Mutating a minibinder against 5-formyltetrahydrofolate cyclo-ligase

The target was 5-formyltetrahydrofolate cyclo-ligase, an enzyme of folate metabolism, from Alphaproteobacteria.

Target sequence: MTAAPTAIADLKEALREQALGRRAALPPTRRIEAGLALAEAAEVLDIVPGAVVSGFWPIRDEIDPRPLMARLQQAGHQLCLPVVRKPHMIFRRLDRETRLVPAGFGTVEPEEASPELRPDVLLVPLAAFDRRGGRLGYGKGHYDTAIAALERLGPVRRIGLAFSVQEVDHVPTEPHDQPLEAILTEAGYRRFDTSVDT

The binder was a helical protein of 77 residues.

Starting sequence: MDDEELKLLEEFFLYMFFPSPDEVSESDIKMFKKEFKEFREKIKKASKIEDPDEREEKYFEDFVEFWNFLWKNFPPR

In silico complex, binder last:
Amino acid sequence: MTAAPTAIADLKEALREQALGRRAALPPTRRIEAGLALAEAAEVLDIVPGAVVSGFWPIRDEIDPRPLMARLQQAGHQLCLPVVRKPHMIFRRLDRETRLVPAGFGTVEPEEASPELRPDVLLVPLAAFDRRGGRLGYGKGHYDTAIAALERLGPVRRIGLAFSVQEVDHVPTEPHDQPLEAILTEAGYRRFDTSVDT
Amino acid sequence: MDDEELKLLEEFFLYMFFPSPDEVSESDIKMFKKEFKEFREKIKKASKIEDPDEREEKYFEDFVEFWNFLWKNFPPR
């Protein structure tokens, strides 16, 4: 296989279209049930008590993490949500008193008064994933950039949330791509651990 | 959004904010059902907006307002 930078970009775009097409084909009942199924897995994520967890507001056809976010908050975790401040992404606290306000393009963010937090755990939306923890985002690099910035201050867990139909055989990787530690789908939780399987 | 989809959405929010609904008080369920009924009426009114972009924006605004209410008030204290 011969790969040039533009060939990798074209392959990534084709994979996005394929996986997002499979996601878009899911009926509404399956989407609702999948979001509820994520919440049932809150304990298996094994998140350290007191850890700060970043969720997200689902856009378009993304799997809905909000039931899981509610369970994590009920379990005592602080939540935060991303705020895009191009070219950067920051995270603002989401507590019971925090209002979410429209931020354009079907997104919301915590109101401006909400303080910035540093997440210990990121719940990461994605277009596609593979069995080795490769993650294909939407092509803007926001999470890759945010993960790199957070990692300079300390480790951050990266847990992808997706529908099972978004799994592909292989995600092409580039040096700046940040892999997932684990994936959670409506079909279950799977950790990507290669250190043991030599 | 049709009546079947709204019913599914109602069950979705009940599950999210009342993980054991048979253990919550009747007044809590009544407050939720009242608020969901108001949300449902807003969605019905918005569905009559002719411009598709304006209609989708109104659905989104109504949904966010409803979510903010639930997030603040549920589970009840």

The site on the target comprised a helical face, including Ile32, Leu36 and the stretch from Arg66 to Gln74, and an adjoining surface of loops and strands, including Trp57 and Leu94 to Val108. The binder's first helix lay against the helical face, its third helix ran across Trp57 and Leu100, and its tail ended beside target Arg96. Every structure and every effect on binding described here was computed, not measured. Each variant was compared with the template, the best design up to that point.

The first variant combined Phe74 to Leu, Pro75 to Gln and Arg77 to Glu, and predicted binding was weaker. Pro75 had made a backbone hydrogen bond to target Arg96, and Arg77 had rested against that residue despite their like charges. Neither replacement held a steady contact, while position 74 only grazed Arg96 before and after. Binder Lys72 also lost its bond to Arg96, and binder Trp71 left target Ala70 and Leu79, so the whole end of the binder seems to have loosened.

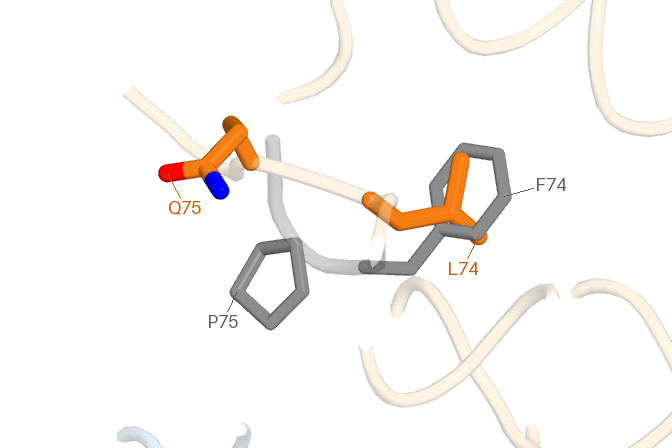
Pro75 to Gln and Phe74 to Leu, with the old binder laid onto the new pose and no target residue near enough to draw; in the close-ups, old side chains are gray, new ones orange and target residues blue. The close-ups each come from a single predicted structure, whose polar contacts are dashed; the discussion ignores those that don't recur across predictions.

Trp67 to Phe was favored by the calculation. The tryptophan had sat among target Trp57, Arg66, Leu94 and Leu100, and phenylalanine kept all of these except Leu94. With no contact gained, the smaller, wholly nonpolar ring may simply have fitted the space more comfortably. This variant became the template.

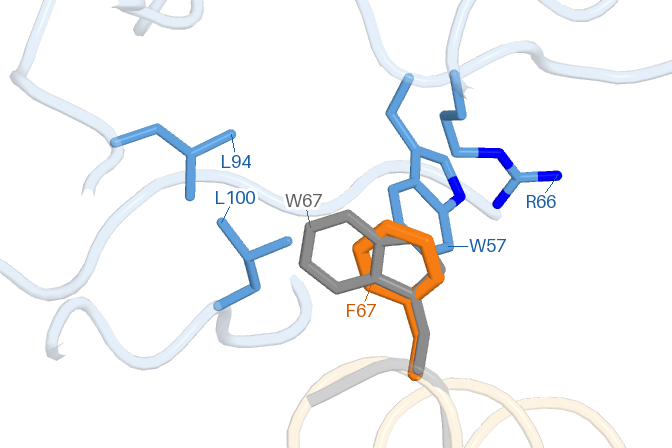
Trp67 to Phe, with target Trp57, Arg66, Leu94 and Leu100.

Val64 to Ile left predicted binding about the same. Valine touched target Val108, and the longer isoleucine reached Pro102 as well. There was apparently room for another methyl group but little reward for it, and valine stayed.

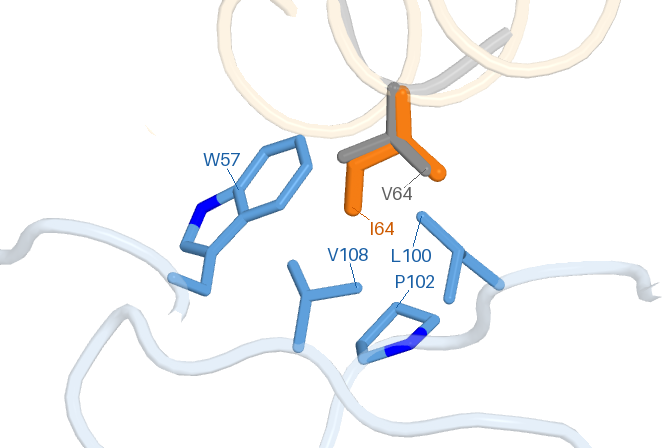
Val64 to Ile, with target Trp57, Leu100, Pro102 and Val108.

Arg77 to Lys also ranked level with the template and was not kept. The arginine lay against target Arg96 and, in this template, formed a salt bridge with Glu97, whereas lysine only brushed Arg96. Losing an attraction and easing a repulsion may have cancelled out.

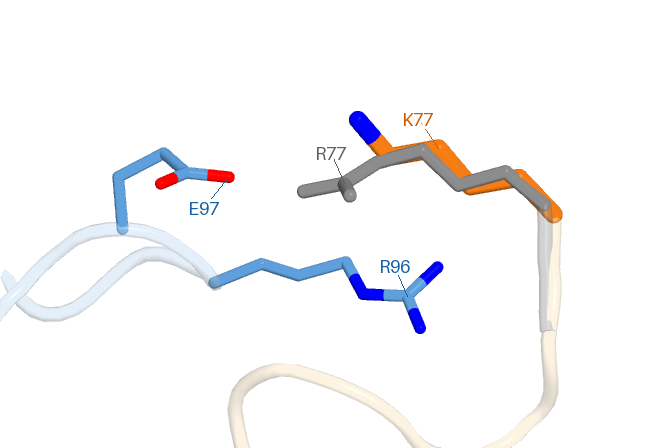
Arg77 to Lys, with target Arg96 and Glu97.

Phe12 to Tyr together with Tyr15 to Lys was predicted to improve binding. Tyr12 kept the phenylalanine's contacts with target Ile32, Leu36, Asp64 and Pro67 and added a hydrogen bond to Asp64. A hydroxyl suits a greasy patch with a carboxylate at its edge. Lys15 leaned on Leu36, as the tyrosine had, while binder Asn73 lost a backbone bond to target Arg96. The bond to Asp64 is a plausible source of the gain, but neither mutation was tested alone. Both entered the template.

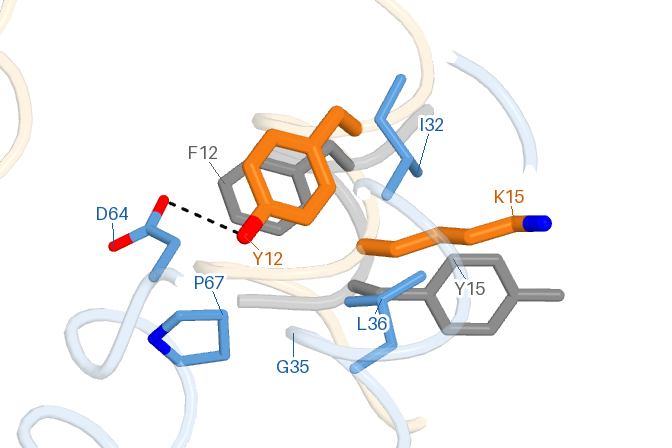
Phe12 to Tyr and Tyr15 to Lys, with target Ile32, Gly35, Leu36, Asp64 and Pro67.

Pro75 to Val made no appreciable difference to the ranking. The proline's backbone bond to target Arg96 gave way to a contact with Gln73. Elsewhere, binder Leu8 picked up target Pro28, and binder Trp71 lost its hydrogen bond to the backbone of target Asp95. It looked like an even trade, and the template was unchanged.

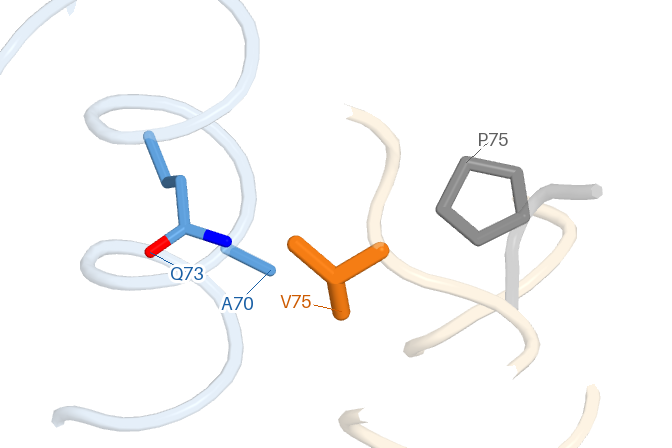
Pro75 to Val, with the old binder laid onto the new pose, beside target Ala70 and Gln73.

When Pro75 to Val was combined with Phe66 to His and Pro76 to Asp, predicted binding was stronger. Val75 now lay against target Ala70, Gln73 and Arg96 and made a backbone hydrogen bond to Gln74. Where Pro76 had scarcely reached Arg96, Asp76 formed a salt bridge with it and a hydrogen bond with Gln73. Binder position 66 had no steady contact in either form. Farther off, binder Lys15 and Met16 gained backbone bonds to target Arg71, and binder Val64 shifted from target Val108 to Trp57. Replacing both prolines may have let the tail settle against the target, although the separate contributions are unknown. All three mutations were carried forward.

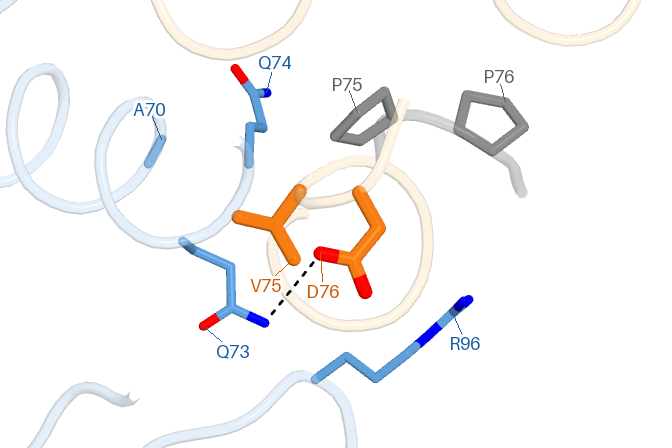
Pro75 to Val and Pro76 to Asp, with the old binder laid onto the new pose, beside target Ala70, Gln73, Gln74 and Arg96.

Val64 to Gln with Trp71 to Glu was strongly disfavored, and the calculation could no longer place the binder reliably. In the template, Val64 touched target Trp57, while Trp71 spanned Met69, Ala70, Gln73, Leu79, Leu94 and Arg96 and hydrogen-bonded to the backbone of Asp95. Glutamate would put a charge into that partly hydrophobic pocket without filling it. That is a likely cause, though the polar glutamine may have contributed. The pair was discarded.

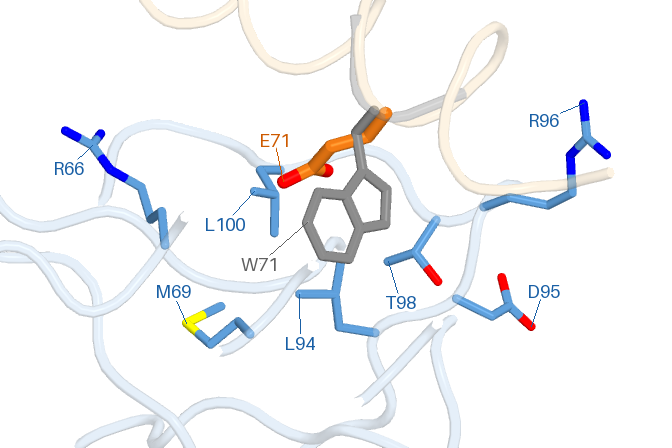
Trp71 to Glu, with the variant laid onto the earlier pose, among target Arg66, Met69, Leu94, Asp95, Arg96, Thr98 and Leu100.

A variant carrying Phe60 to Lys, Glu65 to Lys and Trp71 to Tyr ranked far lower and was dropped. Lys60 kept target Pro102 and Gly106 but lost Val108. The charge reversal at 65 removed a salt bridge with target Arg99. Tyr71 hydrogen-bonded to Gln73 and stayed near Leu94, Asp95 and Arg96, but lost Met69, Ala70, Leu79 and the bond to the Asp95 backbone. Binder Val75 also let go of target Ala70 and Gln74. Tyrosine seemed to fill the pocket less well than tryptophan, but any of the three mutations could have been costly.

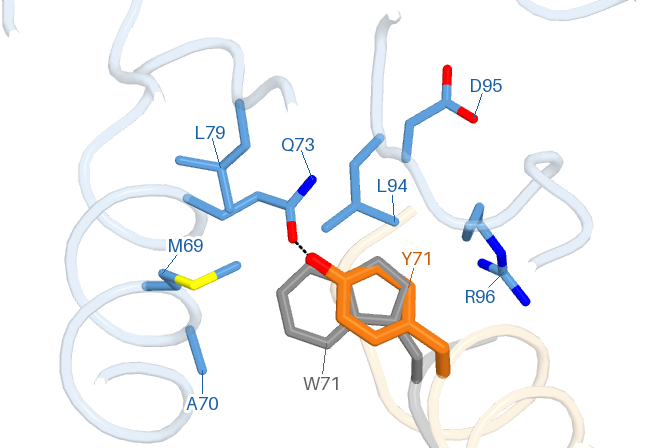
Trp71 to Tyr, with target Met69, Ala70, Gln73, Leu79, Leu94, Asp95 and Arg96.

Tyr12 to His, Lys72 to Phe and Asp76 to Glu were together predicted to impair binding severely, leaving no trustworthy model of the complex. They disturbed Tyr12's seat by target Leu36 and Asp64, Lys72's salt bridge with Glu97, and Asp76's links to Gln73 and Arg96. Histidine is smaller and more polar than tyrosine, and phenylalanine cannot pair with a carboxylate, but the damage could not be apportioned. None was kept.

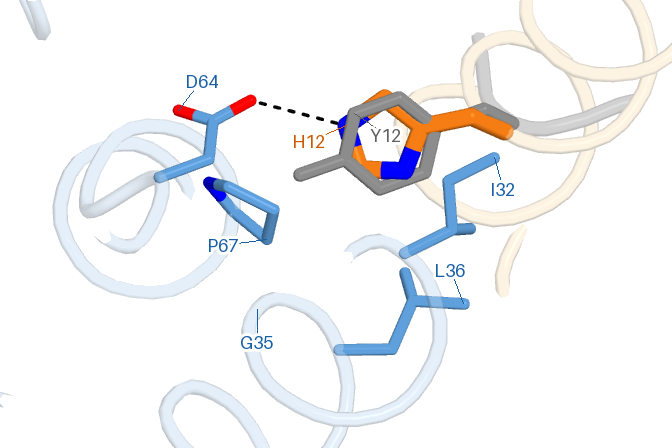
Tyr12 to His, with target Ile32, Gly35, Leu36, Asp64 and Pro67.

With Phe63 to Leu and Asp76 to Phe, predicted binding was essentially unchanged, and so the template stood. Leu63 lost the ring's contacts with target Trp57 and Arg66. Phe76 gave up the aspartate's polar bonds but lay along Gln73, Asp95 and Arg96, and binder Trp71 lost its hold on the last two. The new ring may have offset the losses, or those interactions were worth less than they appeared.

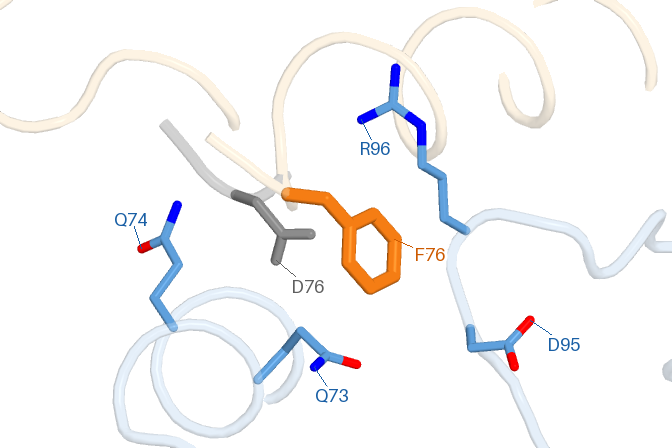
Asp76 to Phe, with target Gln73, Gln74, Asp95 and Arg96.

The combination of Glu38 to Lys, Arg40 to Lys and Asp76 to Asn ranked about the same as the template and did not replace it. Positions 38 and 40, in the binder's second helix, had no steady contacts before or after. Asn76 only skimmed target Gln74 and Arg96, and binder Trp71 and Val75 also drew away from Arg96. Here too the salt bridge at 76 appeared dispensable, which cautions against crediting it with the earlier gain.

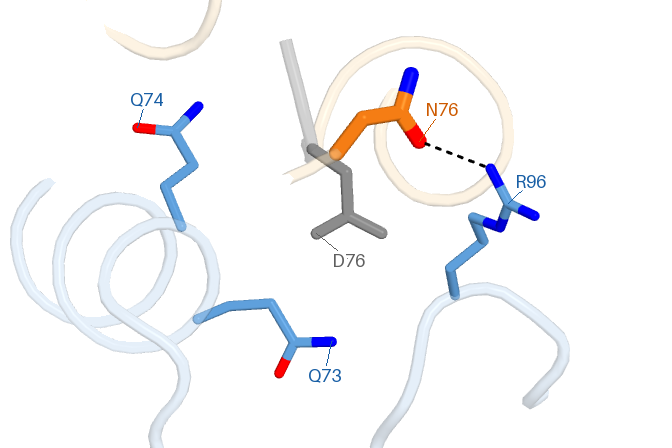
Asp76 to Asn, with target Gln73, Gln74 and Arg96.

Predicted binding was much weaker with Pro19 to Tyr and Lys72 to Leu, and both were set aside. Tyr19 touched target Arg71, as the proline had. Leu72 rested on Arg96 but lost the lysine's backbone bond to it and the salt bridge with Glu97. Despite a few new contacts, binder Lys15, Phe63 and Phe67 lost their links to target Arg71, Arg66 and Leu100, respectively. Both variants with a hydrophobic residue at 72 fared badly, suggesting that the lysine mattered, although removing a loop proline could also have altered the binder's shape.

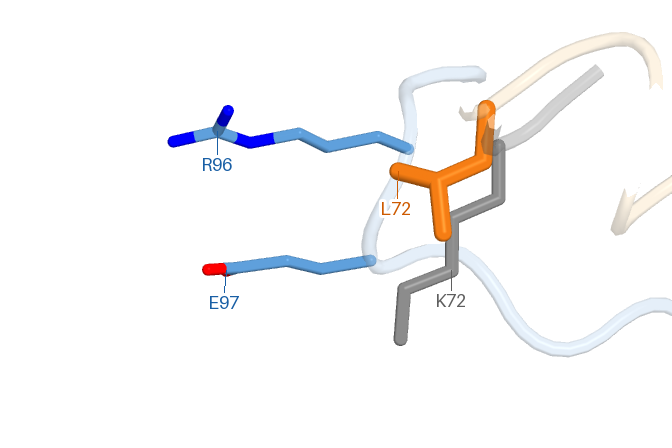
Lys72 to Leu, with target Arg96 and Glu97.

Phe13 to Leu was neutral in the calculation and was not adopted. Neither side chain engaged the target steadily, and binder Phe63 lost contact with target Arg66 at no evident cost.

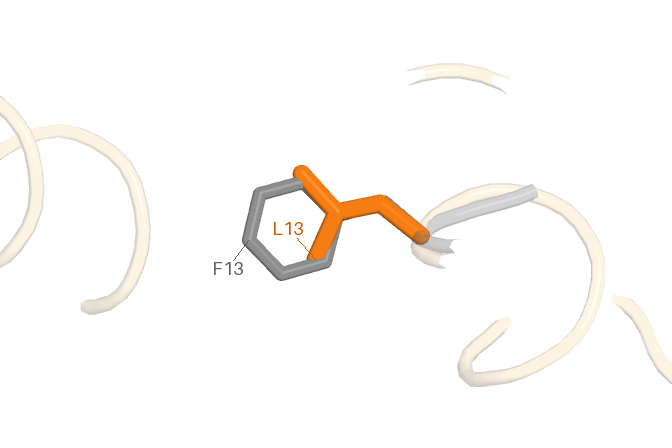
Phe13 to Leu, with no target residue near enough to draw.

Phe13 to Leu along with Asp22 to Glu and Ile43 to Val likewise left the ranking about where it was. All three were conservative changes at positions without steady target contacts, and Phe63 again parted from target Arg66. The template was retained.

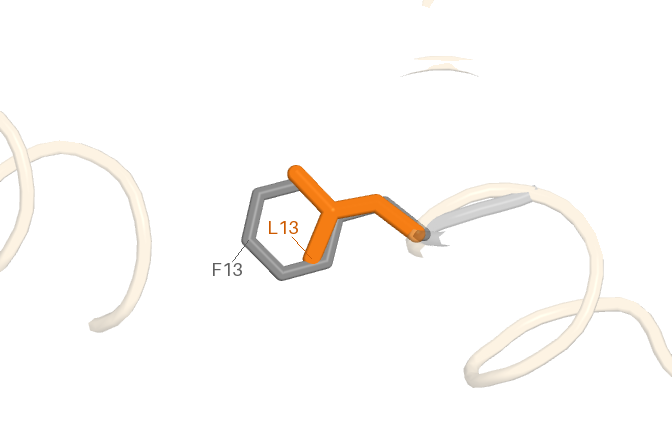
Phe13 to Leu in the triple variant, with no target residue near enough to draw.

The best design overall therefore carried Phe12 to Tyr, Tyr15 to Lys, Phe66 to His, Trp67 to Phe, Pro75 to Val and Pro76 to Asp. It ranked far higher than the starting design, and its interface was predicted with confidence.

Final sequence: MDDEELKLLEEYFLKMFFPSPDEVSESDIKMFKKEFKEFREKIKKASKIEDPDEREEKYFEDFVEHFNFLWKNFVDR

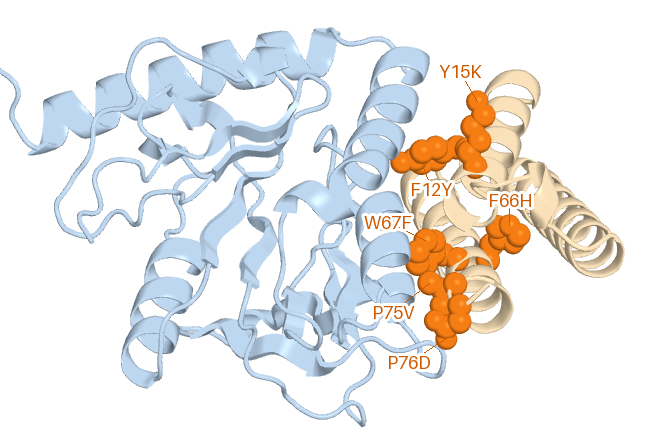
The final complex, with the target pale blue, the binder pale orange and the side chains that differ from the start as orange spheres.

For this target, the predictions favored a set of aromatic anchors with polar partners around them. These were binder Tyr12 over target Ile32, Leu36 and Pro67 with its hydroxyl at Asp64, binder Phe67 rather than tryptophan between target Trp57 and Leu100, and binder Trp71 in the pocket by target Leu79 and Leu94. They also favored keeping binder Phe60 and a small aliphatic residue at 64 near target Pro102, Val108 and Trp57, with binder Glu65 and Lys72 facing target Arg99 and Glu97. In the tail, Val75 was favored in a design that also lacked Pro76, and position 76 tolerated Asp, Asn or Phe. The changes to avoid, though each was seen only in combination, were smaller or more polar residues at 12 and 71, polar or charged ones at 60 and 64, charge reversal at 65 and a hydrophobic residue at 72.